A nanobody against a TNase-like domain-containing protein

A glutamate on one strand of the target, a TNase-like domain-containing protein, was the landmark of this site. It lay close to a patch of aromatic and aliphatic side chains, and the starting nanobody met it with arginines from CDR1. All the structures here were generated by a model, and their effects on binding were computed, not measured.

Target sequence: MYQYKAKLIKIVDGDTVDALIDCGFSTFKKERIRLYGINTPECRTRDKEEKKRGLAAKARLKELIKEGKNEFVVETTIDKKGKYGRLLGQLFRTEDSLQSYNDILVNEGHAKEYYGGKK

Starting nanobody: QVQLVETGGGLVQAGGSLRLSCAASGRSIRFRAIAWFRQAPGTEREFVALIDPGGSTNYADSVKGRFVISRDNDKNMAYLQMNSLKSEDTAIYYCGAKDPFYPDDYRNPNAYKYWGQGTQVTVSS

Modelled complex:
């Protein structure tokens, strides 16, 4: 199975969250999840315009997750992490949702597509 | 959770061209690798071309230089431009979508979770 129920712990920035993941078999993991395939502007920067856009992206992600009452579905491979030790995933409101939060952030202009070092 | 539909097949003379389309619905293909495979009667599905989410492409040796795969993530579409067609290209053409995150042999049809129903391409001599 590639989809897991999760509860939000903390929104780190517009493309990164900490969550408690229900892995099944009474197994729960706290993981830092990087939203796959996107990049959002930096929230911790001296560039005032980038910081503004970064905070807007973070606020939008918070709003999306709050609408699901801080619960969501993560699509990922829980046993594999990227080279930076973070879990890569797509976040969905429910297992039946058509758009991921990753997609929504791109479509709304908060995030750009990004696949690791290629731009 | 991804539905794929191929269109654009038909009858064409050797040396001609066709453009196949793969329309996705349901969940987006934006973050997935998309491939074309083909199958002639009595054979296994054969890899034709792949495009990854970032736009990098791979082709079977038999079609390299003649076929061009592309994608339009905003329209949830992928395409296969087929030029200089040969009778050996006659087959049912299928588009497939990989699950993200799994490193596996993209030339193996078992690597693909979602498939369309196929579109017939017939190249007459």
């Amino acid at each position: 199975m590639y989809q897991y129920k999760a509860k939000l712990i903390k929104i780190v920035d517009g493309d990164t969250v900490d969550a408690l993941i229900d892995c099944g078999f009474s197994t729960f993991k706290k993981e830092r999840i990087r939203l796959y395939g996107i990049n959002t502007p930096e929230c911790r920067t001296r560039d005032k315009e980038e910081k503004k856009r970064g905070l807007a992206a973070k606020a939008r992600l918070k709003e999306l997750i709050k609408e699901g009452k801080n619960e969501f579905v993560v699509e990922t491979t829980i046993d594999k992490k990227g080279k930076y030790g973070r879990l890569l995933g797509q976040l969905f409101r429910t297992e039946d949702s058509l758009q991921s939060y990753n997609d929504i952030l791109v479509n709304e202009g908060h995030a750009k597509e990004y696949y690791g070092g290629k731009k | 959770q991804v539905q794929l539909v191929e269109t654009g097949g038909g009858l064409v003379q050797a040396g001609g061209s066709l453009r196949l389309s793969c329309a996705a619905s349901g969940r987006s293909i934006r973050f997935r690798a998309i491939a074309w495979f083909r199958q002639a009667p009595g054979t296994e599905r054969e890899f034709v071309a792949l495009i990854d989410p970032g736009g990098s492409t791979n082709y079977a040796d038999s079609v390299k230089g003649r076929f061009v795969i592309s994608r339009d993530n905003d329209k949830n579409m992928a395409y296969l431009q087929m030029n200089s067609l040969k009778s050996e290209d006659t087959a049912i053409y299928y588009c497939g979508a990989k699950d993200p995150f799994y490193p596996d042999d993209y030339r193996n049809p078992n690597a693909y979770k979602y498939w369309g129903q196929g579109t017939q391409v017939t190249v007459s001599s």

Numbering runs sequentially along each chain and follows no antibody scheme. The glutamate was target E75, salt-bridged to binder R27 and R32. Nearby, binder R30 paired with target D103 and E113, while binder F31 sat in a pocket that included target Y36, I38 and Y115. From CDR3, P100 and F101 also leaned on target Y36. Each design was made from the current lead, initially this starting nanobody.

The first design carried D99L in CDR3, where the aspartate had no lasting contact with the target. With this substitution, the complex was predicted to be more stable. The leucine lay against target Y2, E75, T76 and T77, and binder P53 picked up a contact with target Y36. Leucine probably helped by covering unused surface, and perhaps by removing a negative charge from the neighbourhood of E75. This design became the current lead.

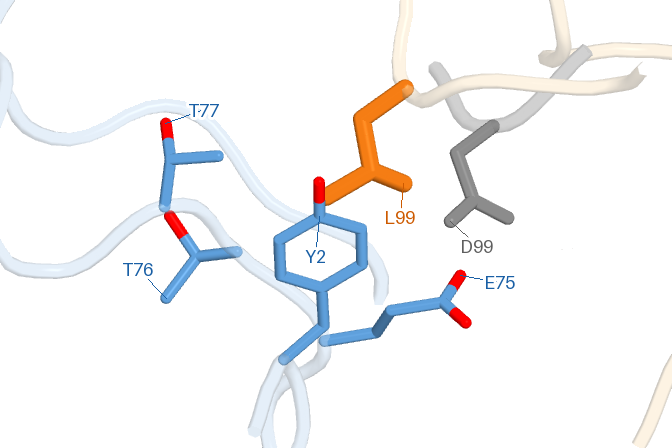
D99L with target Y2, E75, T76 and T77, showing the old side chain in gray, the new one in orange and target residues in blue. Each close-up shows one of several predicted models, with close polar atoms joined by dashes; the text follows the consensus of the predictions, so the two can differ.

The next design combined P53W in CDR2 with Y102S in CDR3. The proline had rested on target Y36 and Y115, and the tyrosine on target L88. Against the current lead, the variant was predicted to be much the weaker binder. It could not be placed reliably on the target, so there were no new contacts to read. Tryptophan may have been too bulky, or serine too small to keep the packing, but the two effects could not be separated. Neither substitution was kept.

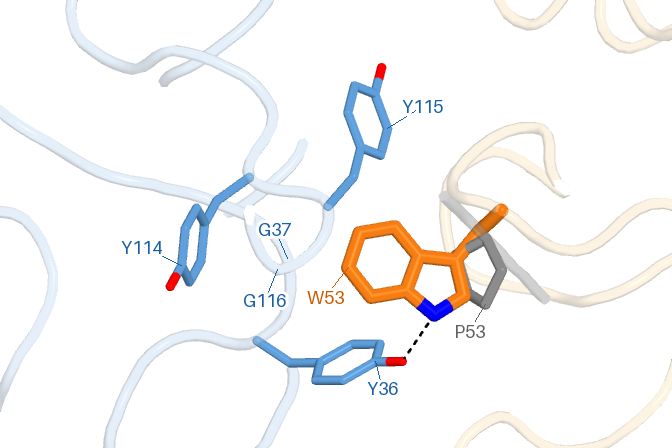
P53W, with target Y36, G37, Y114, Y115 and G116.

R27Y changed a CDR1 arginine that paired with target E75, hydrogen-bonded to Q3 and the backbone of E95 and S97, and lay along F92 and L98. Adding this substitution was expected to weaken binding. Of those partners the tyrosine kept only L98, and the nanobody shifted. Binder R30 now touched target V106 and binder N73 hydrogen-bonded to target E113, but binder D74 also came near that same acid, an unfavourable pairing. A neutral ring probably could not replace a charged group that donates hydrogen bonds in several directions. The arginine stayed.

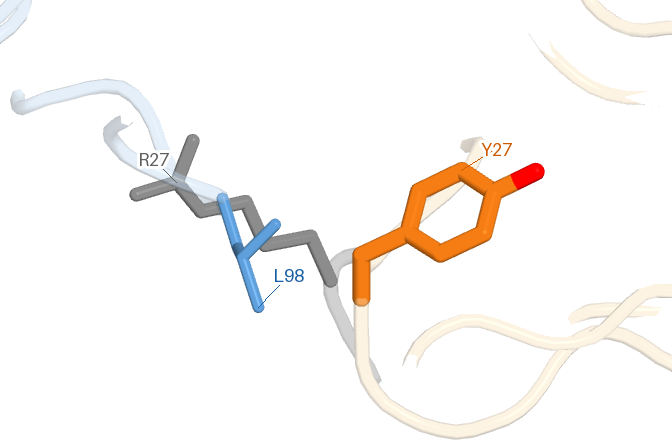
R27Y and target L98, with the old binder superimposed on the new pose.

Next door in CDR1, S28T replaced a serine that only grazed target L98. When it was tried, modelled binding held about steady. The threonine brushed target L98 and D103 without engaging either firmly, so the extra methyl group seemed to bury little in this setting. The current lead was unchanged.

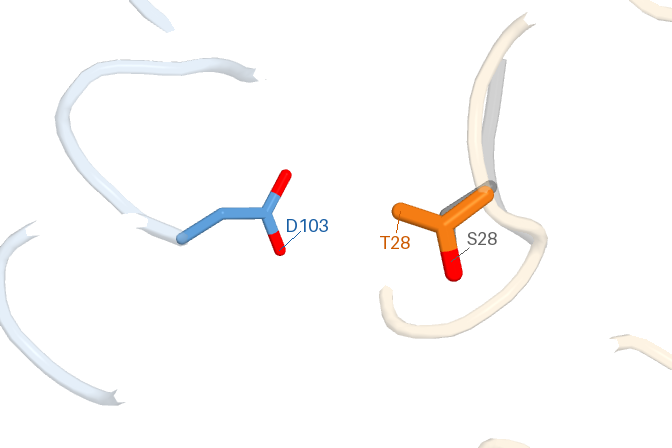
S28T beside target D103.

R32H altered the other CDR1 arginine that formed a salt bridge with target E75. The substitution was a predicted loss for binding. Histidine made no persistent contact with the target, and binder R27 lost its hold on target Q3 and L98, although binder Y102 gained a contact with target T77. Histidine is shorter than arginine and mostly uncharged, and the likely trouble was that it could not reach the glutamate. The design was set aside.

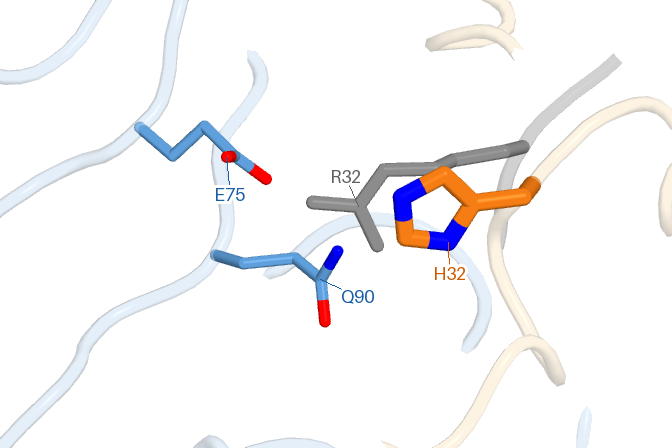
R32H, with target E75 and Q90.

A111S added a hydroxyl to a CDR3 alanine that made no regular contact with the target. With serine there, the complex was computed to be about as stable as before. The serine found no partner either, as one might expect for a small change away from the interface, and it was not carried forward.

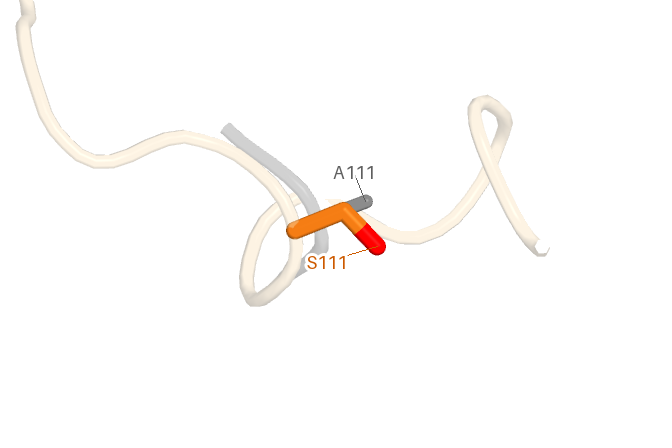
A111S, with no target residue near enough to be drawn.

F31W enlarged the CDR1 ring that sat among target Y36, G37, I38, Q90, N102, D103 and Y115. Compared with the current lead, this was predicted to be a far weaker binder. Yet the tryptophan kept all those neighbours, reached target E113 and hydrogen-bonded to Q90 and D103. Elsewhere, binder R30 lost its hydrogen bond to target N107, and binder L99 came away from target Y2. The contacts alone hardly explained so large a drop. One reading is that phenylalanine already filled the pocket, and the larger indole strained the fit around it. F31 was retained.

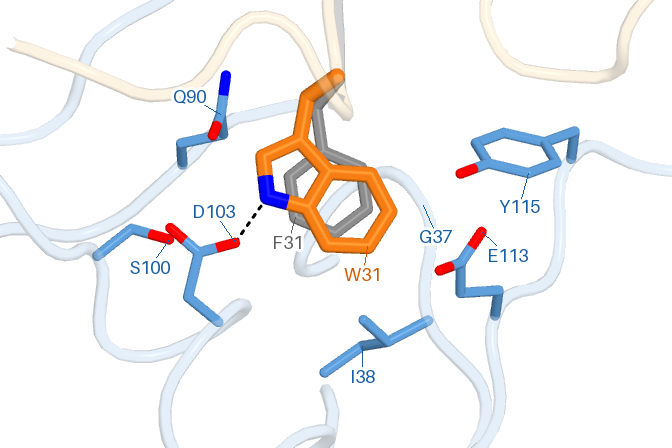
F31W among target G37, I38, Q90, S100, D103, E113 and Y115.

R27L returned to the arginine that linked target Q3, E75, F92 and the loop from E95 to L98. Putting leucine there was expected to make binding much weaker. The leucine held no steady contact with the target, and binder L99 lost target Y2. A new hydrogen bond from binder S28 to target D103 evidently did not compensate. As with tyrosine, a hydrophobic surface seemed a poor exchange for the reach, charge and hydrogen bonds of arginine. The current lead stood.

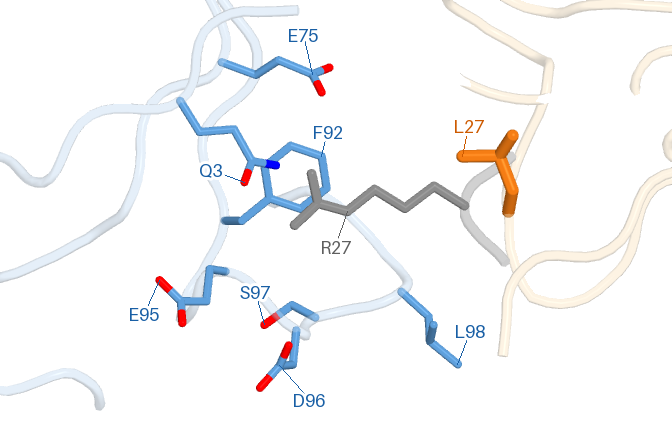
R27L, with target Q3, E75, F92, E95, D96, S97 and L98.

P103E replaced a CDR3 proline that had no settled contact with the target. It was a predicted gain for binding. The glutamate made no such contact either, so the interface gave no direct explanation. Removing the proline may have let the loop sit more comfortably, or the acid may have been drawn at long range to the target's lysines, but both are guesses. The current lead now carried D99L and P103E.

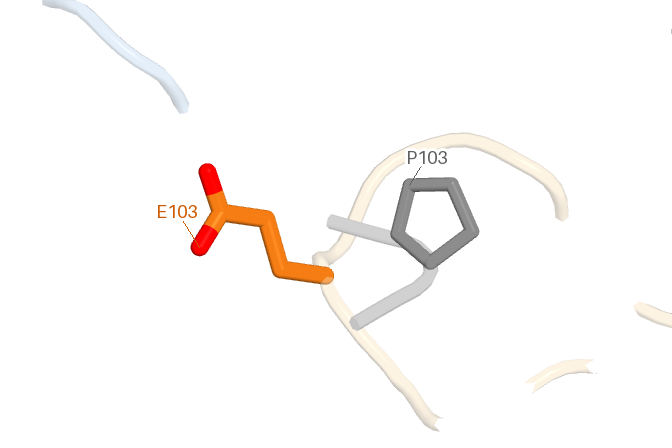
P103E, which has no target residue close enough to show.

R27I and R32G came together in CDR1. Both arginines had been paired with target E75, and R27 also contacted target Q3, F92, E95, S97 and L98. When the pair was tried, modelled binding fell steeply. No trustworthy arrangement of the complex emerged. The likely cause was that neither isoleucine nor glycine could offer E75 a polar side chain, and glycine may also have loosened the loop. The share of each substitution was unknown, and both were dropped.

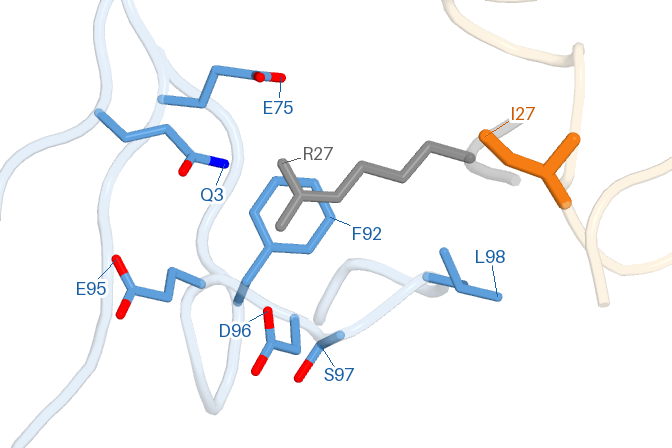
R27I, with target Q3, E75, F92, E95, D96, S97 and L98.

K113G removed a lysine side chain near the end of CDR3 that rested against target Y2. This was a large computed loss for binding. The glycine no longer engaged the target, binder L99 lost target E75 and T76, and binder Y102 lost target K80. The backbone of binder R30 did gain a hydrogen bond to target Y115. Losses spread along CDR3 suggested that the lysine helped hold the loop in shape as well as touching the target, which a flexible glycine could not do. K113 was kept.

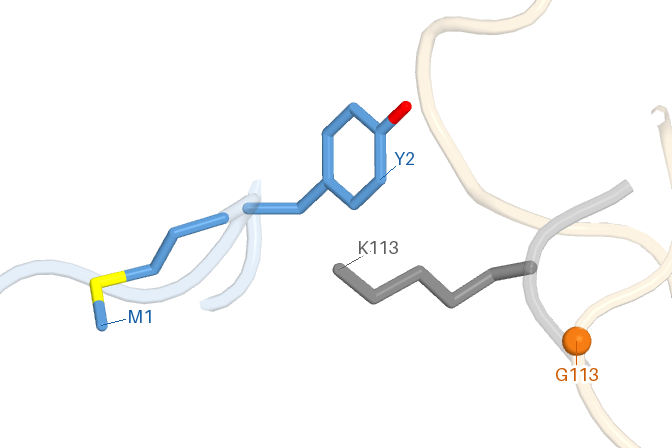
K113G beside target M1 and Y2.

Another design paired F31I in CDR1 with L99V in CDR3. The phenylalanine had occupied the pocket around target Y36, I38 and Y115, and the leucine had covered target Y2, E75 and T76. Relative to the current lead, the variant was predicted to bind far more weakly. Its position on the target was too uncertain for contacts to be assigned. Both new side chains are smaller and branch close to the backbone, so they may have left gaps, though neither was tested alone. The design was not taken further.

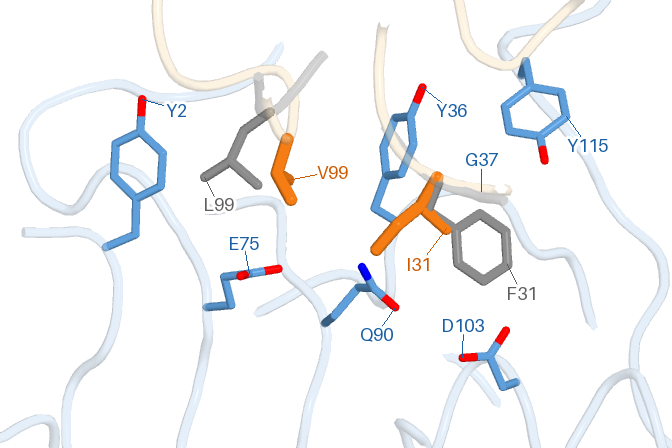
F31I and L99V, with the variant laid onto the earlier design's pose, near target Y2, Y36, G37, E75, Q90, D103 and Y115.

Y114F took the hydroxyl from a binder CDR3 tyrosine that just skimmed target E75. The change was expected to make little difference to binding. Phenylalanine had no consistent contact with the target, which suggested that the glancing touch had been worth little in this lead. The tyrosine remained.

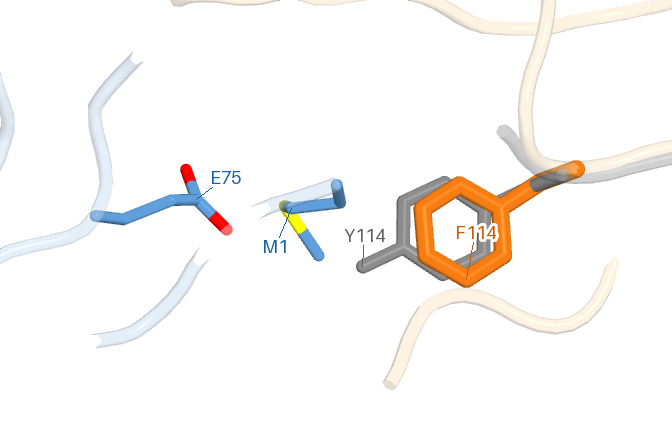
Binder Y114F, with target M1 and E75.

R30Y in CDR1 was combined with F101W in CDR3. The arginine had formed salt bridges with target D103 and E113 and a hydrogen bond with N107, while the phenylalanine nestled against target Y36, T76, L88 and G89. With both in place, binding dropped sharply in the model. There was no dependable complex to inspect. Losing a positive charge between acidic residues could account for that, as could crowding by tryptophan, and this design did not distinguish them. The current lead was retained.

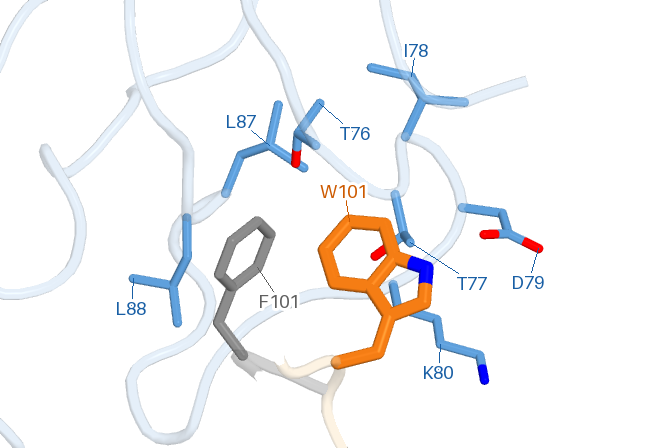
F101W, with the variant superimposed on the earlier design's pose, near target T76, T77, I78, D79, K80, L87 and L88.

S28T was then tried together with R32Y, both in CDR1. The serine had lightly touched target L98 and D103, and the arginine had been salt-bridged to target E75. The pair was a predicted gain for binding. Y32 lay against E75 and hydrogen-bonded to it. T28 packed against target L98, made a backbone-to-backbone hydrogen bond with it, and also hydrogen-bonded to target D103. In CDR3, Y102 gained packing and a backbone hydrogen bond at target L88, and binder Y114 hydrogen-bonded to E75, while binder R27 let go of target S97 and L98.

Tyrosine apparently had the reach to engage E75 that histidine lacked, so a positive charge was not essential at binder position 32. Because S28T alone had been about neutral in an earlier lead, the gain probably depended on R32Y. However, R32Y was never tried alone, and the threonine's firmer contacts left open that the two worked together. Both were kept.

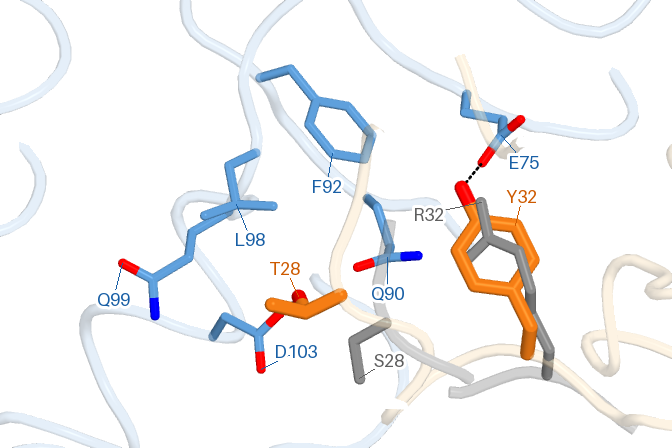
R32Y and S28T, with target E75, Q90, F92, L98, Q99 and D103.

That design was the best of the run. It carried S28T, R32Y, D99L and P103E, its interface was modelled with confidence, and it was predicted to bind far better than the starting nanobody.

Final nanobody: QVQLVETGGGLVQAGGSLRLSCAASGRTIRFYAIAWFRQAPGTEREFVALIDPGGSTNYADSVKGRFVISRDNDKNMAYLQMNSLKSEDTAIYYCGAKLPFYEDDYRNPNAYKYWGQGTQVTVSS

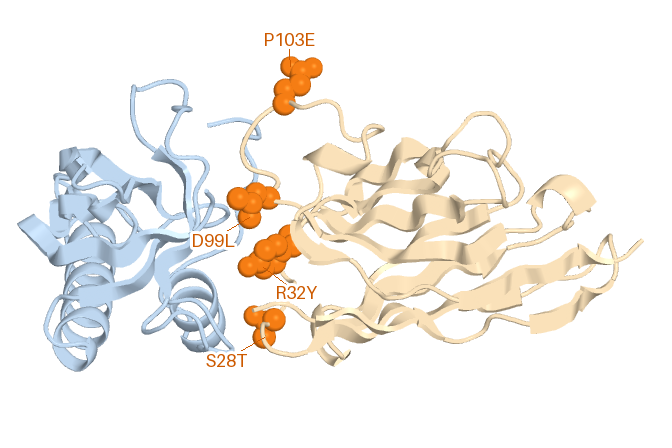
The whole final complex, with the target in pale blue, the binder in pale orange and the side chains that differ from the start as orange spheres.

For this target, the predictions favored an interface carried by CDR1 and CDR3. In CDR1 they favored arginine at position 27, reaching target E75, Q3 and the backbone of E95, and phenylalanine at 31, fitted to the pocket by target Y36 and Y115. Position 32 suited a side chain long and polar enough to engage E75, and the best version seen was tyrosine accompanied by threonine at 28. Arginine at 30 complemented target D103 and E113, though it was only ever changed alongside another residue.

In CDR3 the predictions favored leucine over aspartate at 99, against target Y2, E75 and T76, lysine over glycine at 113, and, for unclear reasons, glutamate over proline at 103. Binder F101 and Y102 supplied aromatic packing around target L88 and, like P53 in CDR2, seemed best left alone on the evidence of paired substitutions. Conservative changes at binder 111 and 114 mattered little. The predictions argued against trading R27 for a neutral, hydrophobic side chain, shortening residue 32 until it missed the glutamate, and enlarging F31, even when the bigger ring appeared to add contacts.